# Fitting a helical minibinder to a bacterial toxin

The site on this bacterial toxin posed a problem of mixed chemistry. Lysines and polar loops lay beside exposed aromatic and aliphatic side chains, and covering such a surface means displacing water from very different kinds of group. All structures and changes in binding described here were computed, and none was checked by experiment.

The target sequence: MTKQMINYVTVPEFDKDFKTLSKKFRTLEKDFGHMKKYTIETFYEKGVPTTAFVPIEGFCGENYTSNKMRKFSCQSLKGRGSASGIRVIFIWEEETRKITFIEIYFKADQANENKERLQKFIKENFG

The starting binder, 78 residues with three helices: MASKRWRRYQKLKEPNEPYFERFDRLMDRFMEAADKLGDGGDEEKVEEAYEKMLEELEELLREVEREERRRRRRRRRQ

This is the structural model for those sequences.
């Protein structure tokens, strides 16, 4: 019997964000892998309710949830633990078990997510 | 319209807020420990810390599930 795996994909704008931030935070690729395993997979695969990410109100539907990762450990930002200031915006699709990464930013550079990205993706894929 | 999973989560969280605060604290403690261990490049120790946290989270979840079963029995008696 096949294990149900999470399918991770990104949008081009996320990839651009990720490259830019990786120049500032050299451990980001490793940190991102840790974030997926220790928060996303803990919640969606192991069924443990975590508080590392929260739904974004107004950007959820019956079969998808837009989320903001608020607890992200970044080794390049030593000593901050879960309060690094790195934010990840992603969408979970229930039926396909797909996660699409929409945006990653550093809170010191950008106070809040770009909701127009979310609106566009939702309209094009769910609407 | 919110997803069924999100609605289920909120229904579970609302009557169990103290347990959800404990989930939060365990995750924070893990990330603090992982940050220190990762500074030394010791991936194996980070994995060990995660497994310990996961065990504690799973125990808390079982407590929440027991509370939920008790609440269902009380509602049926009324």
């Amino acid at each position: 019997m096949t294990k149900q795996m999470i399918n991770y994909v990104t949008v081009p704008e996320f990839d651009k964000d990720f490259k830019t931030l990786s120049k500032k935070f050299r451990t980001l690729e490793k940190d991102f892998g840790h974030m997926k395993k220790y928060t996303i997979e803990t919640f969606y695969e192991k069924g443990v309710p975590t508080t590392a990410f929260v739904p974004i109100e107004g950007f959820c539907g019956e079969n998808y949830t837009s989320n903001k990762m608020r607890k992200f450990s970044c080794q390049s930002l030593k000593g901050r633990g879960s309060a690094s200031g790195i934010r990840v915006i992603f969408i979970w699709e229930e039926e396909t078990r797909k996660i699409t990464f929409i945006e990653i930013y550093f809170k010191a550079d950008q106070a809040n997510e770009n909701k127009e990205r979310l609106q566009k993706f939702i309209k094009e894929n769910f609407g | 319209m919110a997803s069924k999973r999100w609605r289920r989560y909120q229904k579970l969280k609302e009557p169990n807020e103290p347990y959800f605060e404990r989930f939060d604290r365990l995750m924070d403690r893990f990330m603090e420990a992982a940050d220190k261990l990762g500074d030394g490049g010791d991936e194996e120790k980070v994995e060990e810390a995660y497994e310990k946290m996961l065990e504690e989270l799973e125990e808390l979840l079982r407590e929440v599930e027991r509370e939920e079963r008790r609440r269902r029995r009380r509602r049926r008696r009324q």

Each design made one or more swaps in the template, meaning the best binder so far. Swaps always refer to binder residues.

## Helix 2 and its surroundings

Following D28E/D35P/E43L/E47A, the binder was predicted to bind far less tightly than the starting template. On helix 2, position 28 lost its salt bridge to target K71, while position 35 exchanged hydrogen bonds to the backbone of target G79 and R80 for contact with H34 and Q75. On helix 3, the replaced glutamates gave up salt bridges to target K30 and K37 and hydrogen bonds to H34 and Y38. Proline may also have strained its helix, but no single swap could be blamed.

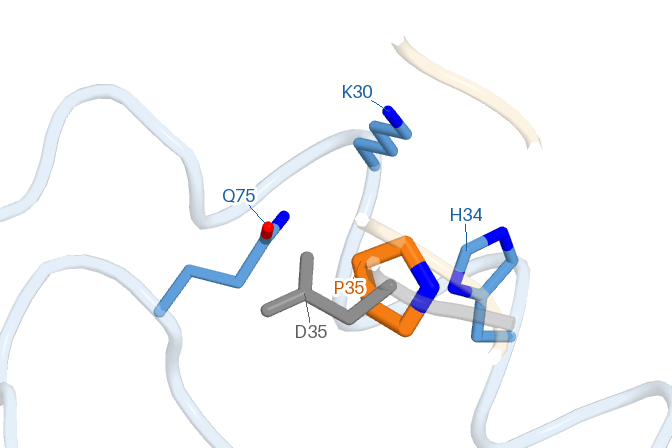
D35P near target K30, H34 and Q75, with the old binder laid onto the new pose, the old side chain gray, the new one orange and target residues blue. Throughout, dashed lines are the polar contacts of just the one model drawn; the text counts only contacts that most of the models share.

D28E alone was a predicted step down from the template. Glutamate kept the negative charge and the hydrogen bond to target S82, yet lost the salt bridge to K71. Its extra methylene probably carried the carboxylate out of position.

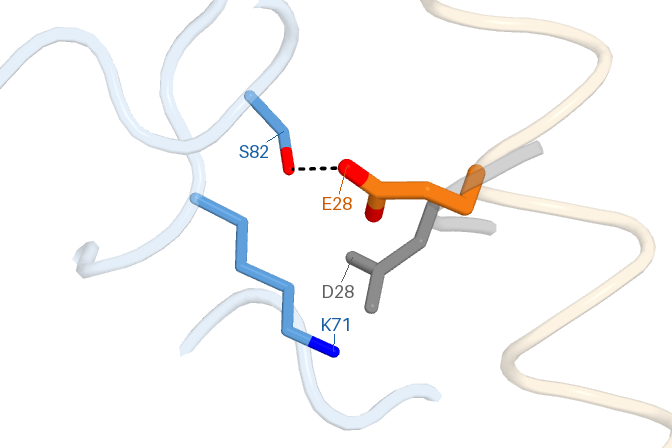
D28E beside target K71 and S82.

Introduced into the template, A2S left predicted binding about the same. In the binder's N-terminal loop, alanine had only grazed target G61, and serine likewise grazed C60 and G61. The swap was not kept.

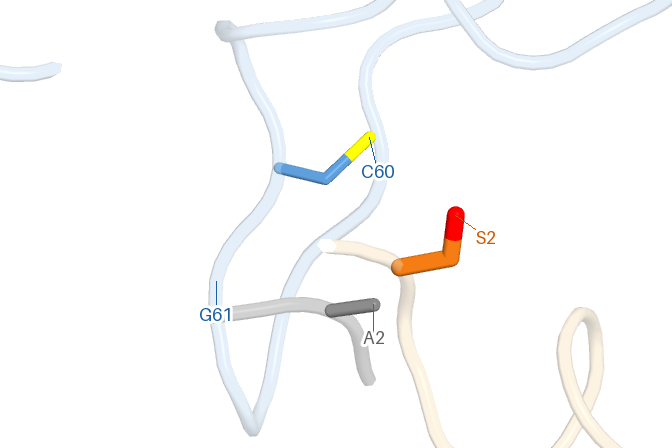
A2S beside target C60 and G61.

According to the prediction, the M31R design bound worse than the template. The helix 2 methionine had nestled against target K71, S73 and S82. Arginine retained only the K71 contact, bringing like charges together, and binder D28 lost its hydrogen bond to target S82. Repulsion and poorer packing were both plausible causes.

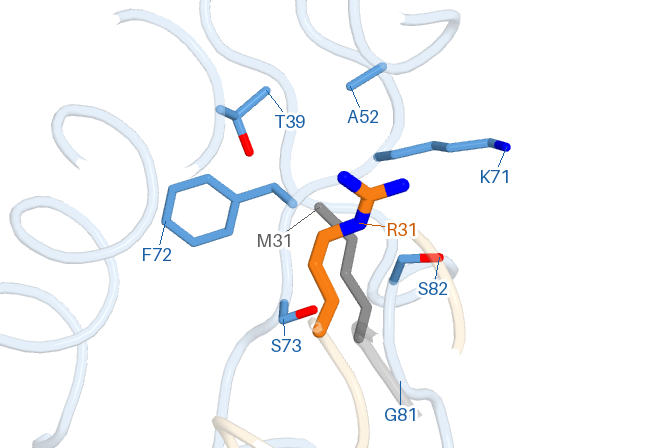
M31R among target residues including K71, S73 and S82.

The S3P/D28S/F30L/E32R design was modelled as binding far less tightly than the template. In the N-terminal loop, P3 lay against target F43 and Y44, whereas serine had hydrogen-bonded to T65. On helix 2, S28 lost target K71 and S82, L30 lost target Y38, and R32 made no lasting contact. The binder also adopted a different pose, further obscuring each swap's share.

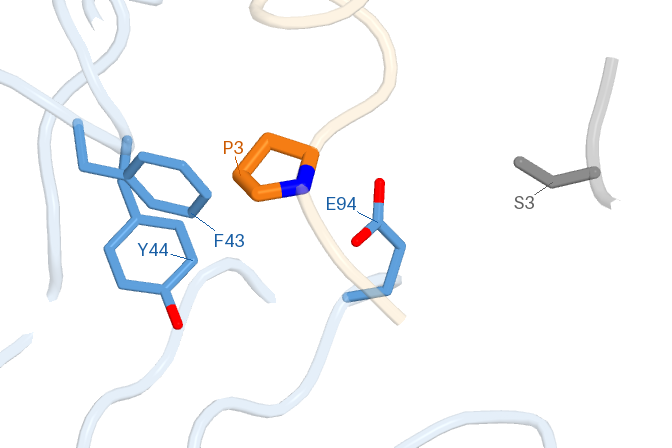
S3P near target F43, Y44 and E94, with the old binder laid onto the new pose.

After M1R/M27Y/D35L/Y50M, the binder was expected to hold the target less tightly. Position 1 stayed peripheral, and Y27 formed a hydrogen bond to target T39. L35 rested against target S73, Q75 and G81 but gave up the aspartate's bonds to the loop backbone, while M50 on helix 3 lost the tyrosine's hydrogen bond to target T42. The new contacts apparently did not repay these losses.

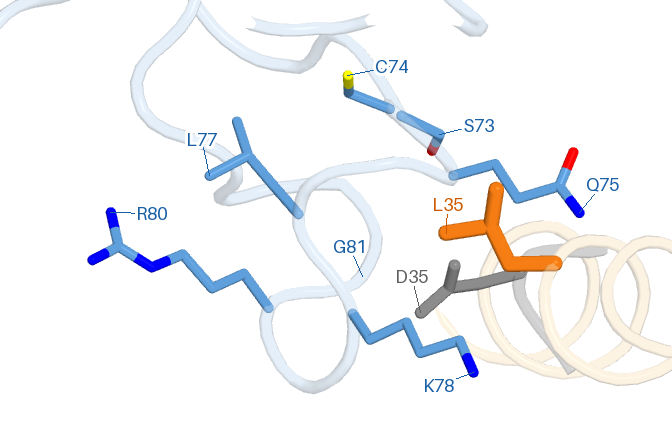
D35L beside target residues including S73, Q75, R80 and G81.

F20M/D24E/M27F/D35L, all on helix 2, marked a predicted regression from the template. M20 largely withdrew from target P49, and E24 kept the salt bridge to target K71 but lost the hydrogen bond to T51. F27 added contact with target A52, while L35 again traded the bonds to target G79 and R80 for packing. Sharing D35L with the previous design made that swap a suspect, without isolating it.

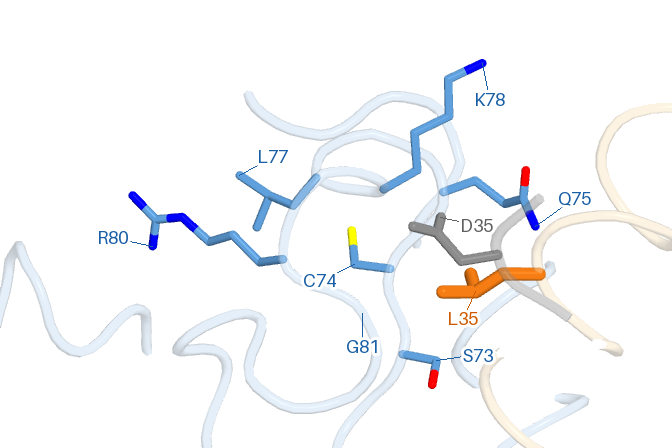
D35L with target residues including S73, C74, Q75 and G81.

Placed in the template, E32K made essentially no difference to computed binding. Glutamate had skimmed target G81, and lysine skimmed G79 and G81. This helix 2 position probably lay too far out for its charge to matter, and the template stayed unchanged.

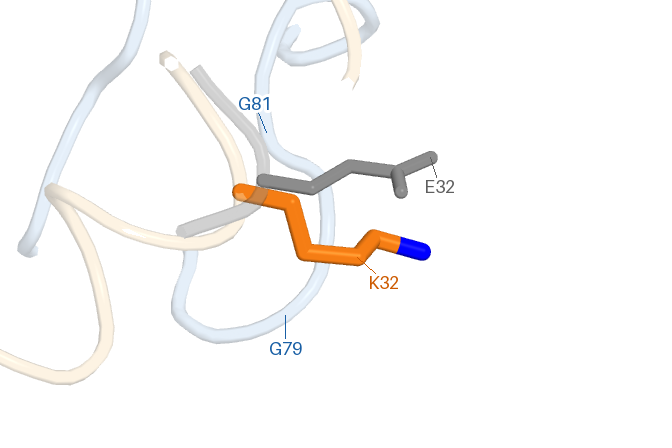
E32K near target G79 and G81.

The prediction had the D28H design binding far worse than the template. Histidine lost both the salt bridge to target K71 and the hydrogen bond to S82. Together with D28E and D28S, this suggested that the position needed both the charge and the short reach of aspartate.

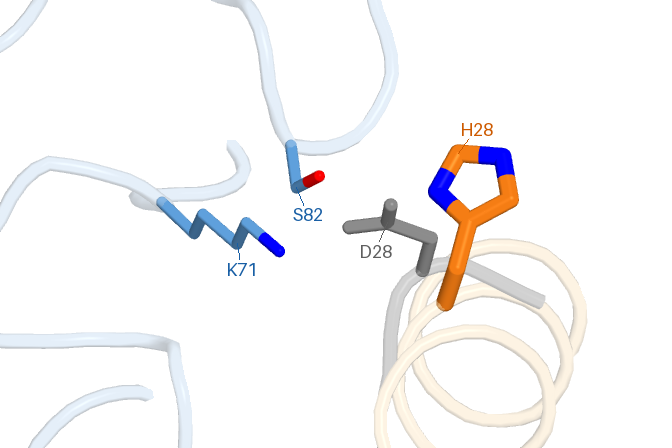
D28H beside target K71 and S82.

## The surfaces around target P49 and Y38

The L61D design was computed to bind less tightly than the template. Leucine on helix 3 had leaned on target P49, which aspartate hardly reached. A carboxylate was probably a poor partner for the nonpolar proline ring.

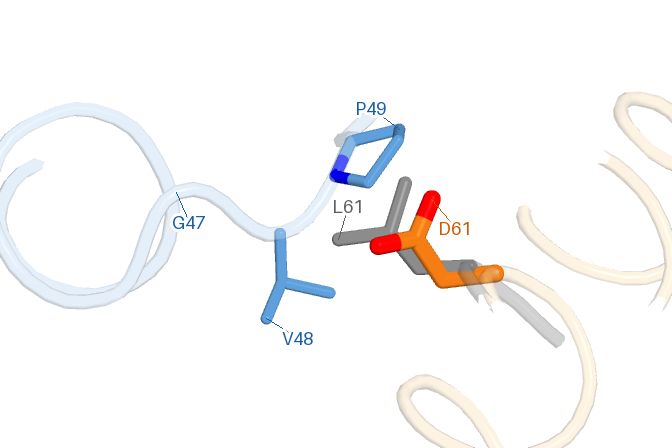
L61D near target G47, V48 and P49.

Following F30L, predicted binding was far weaker. Leucine still met target Y38 from helix 2, so the local contact did not explain the size of the drop. Elsewhere, binder E47 lost its hydrogen bond to target Y38, and binder D24 its salt bridge to target K71. The aromatic ring may have helped seat both helices.

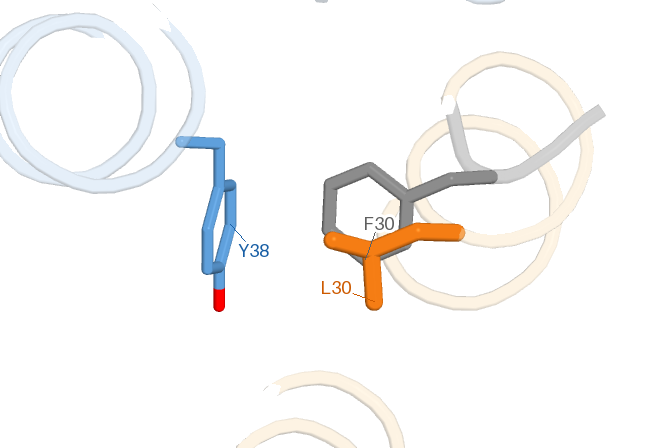
F30L beside target Y38.

F23K was a large predicted setback relative to the template. Like phenylalanine, lysine touched target P49 from helix 2, and it even added a hydrogen bond to that residue's backbone. However, binder Y9 lost its bond to the backbone of target T50. The cost of drawing a charge out of water likely outweighed the new bond.

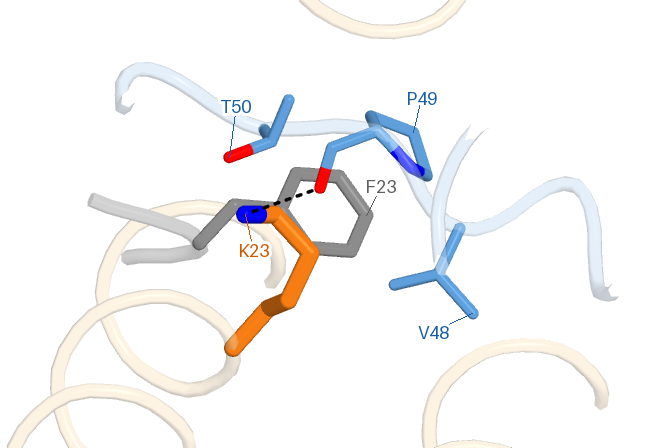
F23K beside target V48, P49 and T50.

## The target's Q75 loop and the binder's N-terminus

Swapped into the template, D35Y impaired predicted binding. Tyrosine lay against target C74 and Q75, and its backbone bonded to Q75, but the bonds to G79 and R80 disappeared, as they had with proline and leucine. A small carboxylate, able to accept hydrogen bonds from backbone amides, seemed to suit this loop better.

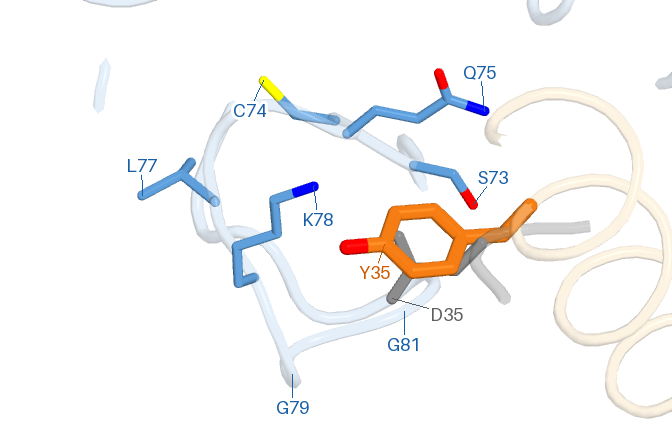
D35Y beside target residues including C74, Q75 and G79.

According to the prediction, M1Q/S3N/K13F/G38S bound better than the template, and this design took its place. Q1, at a formerly marginal position, hydrogen-bonded to target E94, which lost its salt bridge to binder R5. N3 exchanged serine's bond to target T65 for a backbone-to-backbone bond with G47. S38 on helix 2 gained a hydrogen bond to target K30, while position 13 on helix 1 still made no lasting contact. Binder F23 also spread onto target T50 and T51. All four swaps were carried forward, though none could be credited individually.

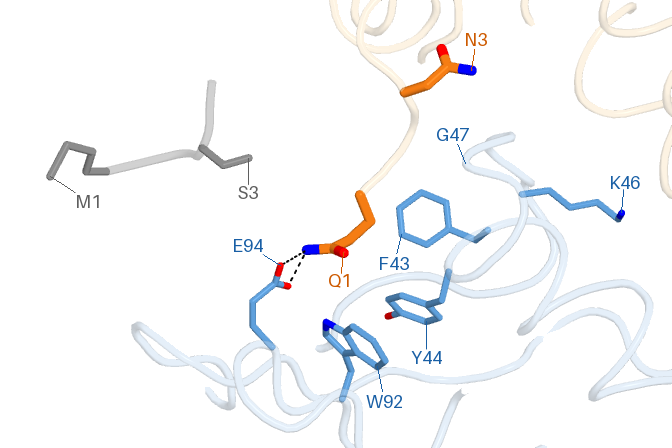
S3N and M1Q near target F43, G47 and E94, with the old binder laid onto the new pose.

The A2L design was predicted to bind more tightly than this new template, and replaced it. Alanine had by now come to rest on target P49, and leucine extended that contact to F43 and V48. Covering more of this hydrophobic patch was the likely benefit. The earlier A2S swap had been made when the loop sat elsewhere, near target G61.

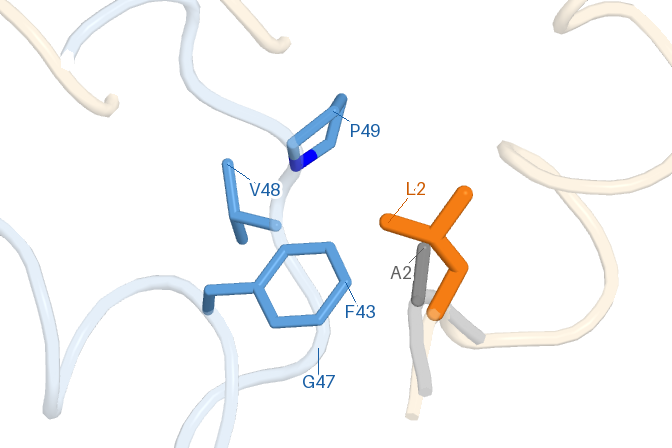
A2L beside target F43, G47, V48 and P49.

## The contact faces of helices 2 and 3

With F20Y/D28M/E43F/L57Q, the binder was expected to bind far less tightly than the template carrying L2. Y20 kept contact with target T51, and Q57 met target V48. M28 still touched target K71 but could not form a salt bridge, and F43 on the binder lost the glutamate's bonds to target K30 and H34. The pose shifted and binder L2 left its patch, perhaps because the acidic anchors were gone.

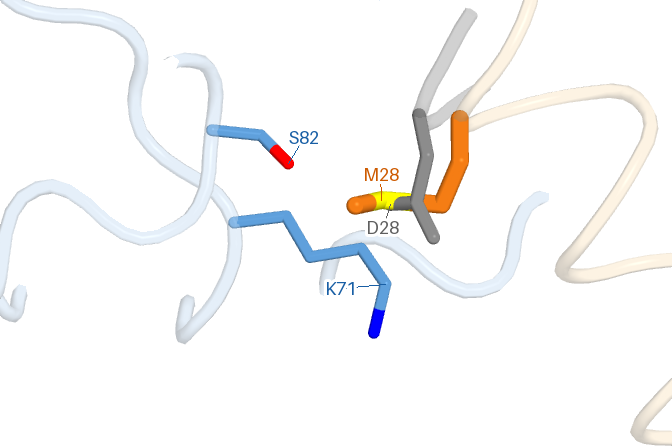
D28M beside target K71 and S82.

F23Y/D24E/M27N/L57F amounted to a large predicted regression from the template. Y23 kept target P49 but lost T50 and T51, E24 let go of target T51 and K71, and N27 lost methionine's contact with target T39. F57 settled against target V48 and P49, but the pose shifted and binder L2 lost those same residues. The individual effects could not be separated.

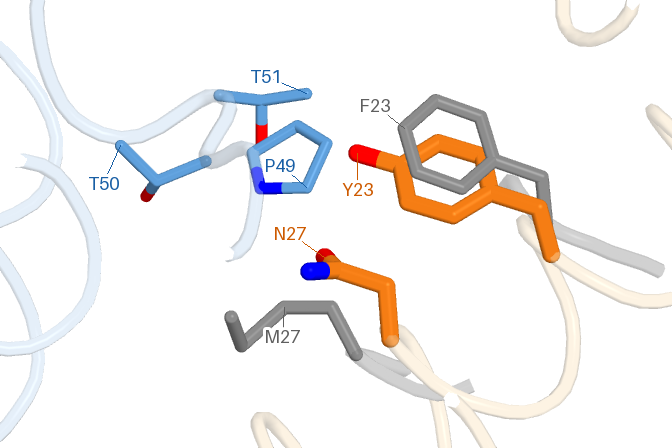
F23Y and M27N near target P49, T50 and T51, with the old binder laid onto the new pose.

## The interface as a whole

The best design carried M1Q/A2L/S3N/K13F/G38S. It was predicted to bind far better than the starting binder, and its interface was modelled with confidence.

Its sequence: QLNKRWRRYQKLFEPNEPYFERFDRLMDRFMEAADKLSDGGDEEKVEEAYEKMLEELEELLREVEREERRRRRRRRRQ

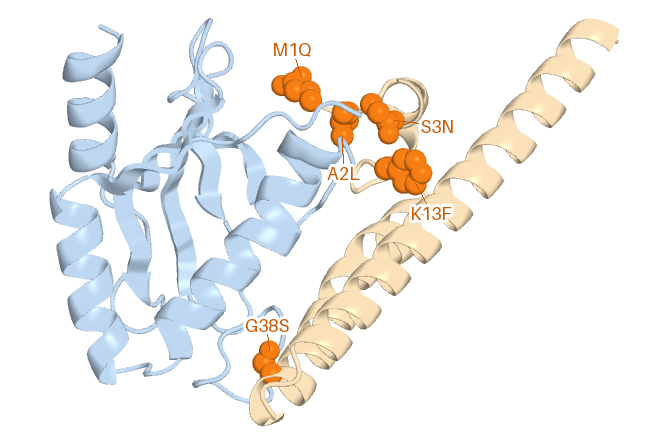
The final complex, with the target pale blue, the binder pale orange and side chains that differ from the start shown as orange spheres.

The predictions favored a binder that paired hydrophobic cover with precisely placed acids. The cover came from binder L2 on target F43, V48 and P49, binder F23 along target P49 to T51, binder F30 on target Y38, and an uncharged M31 beside target K71. Among the acids, single swaps supported aspartate at 28, facing target K71 and S82, and at 35, facing the backbone around target G79. Binder D24, E43 and E47 paired with target K71, K30 and K37 respectively, although they were only ever changed in combinations.

The predictions disfavored charge at the hydrophobic binder positions 23, 31 and 61, and the exchange of interface acids for nonpolar bulk. Even conservative swaps such as D28E and F30L were costly, so the modelled site appeared to want a particular length and shape as well as a chemical class.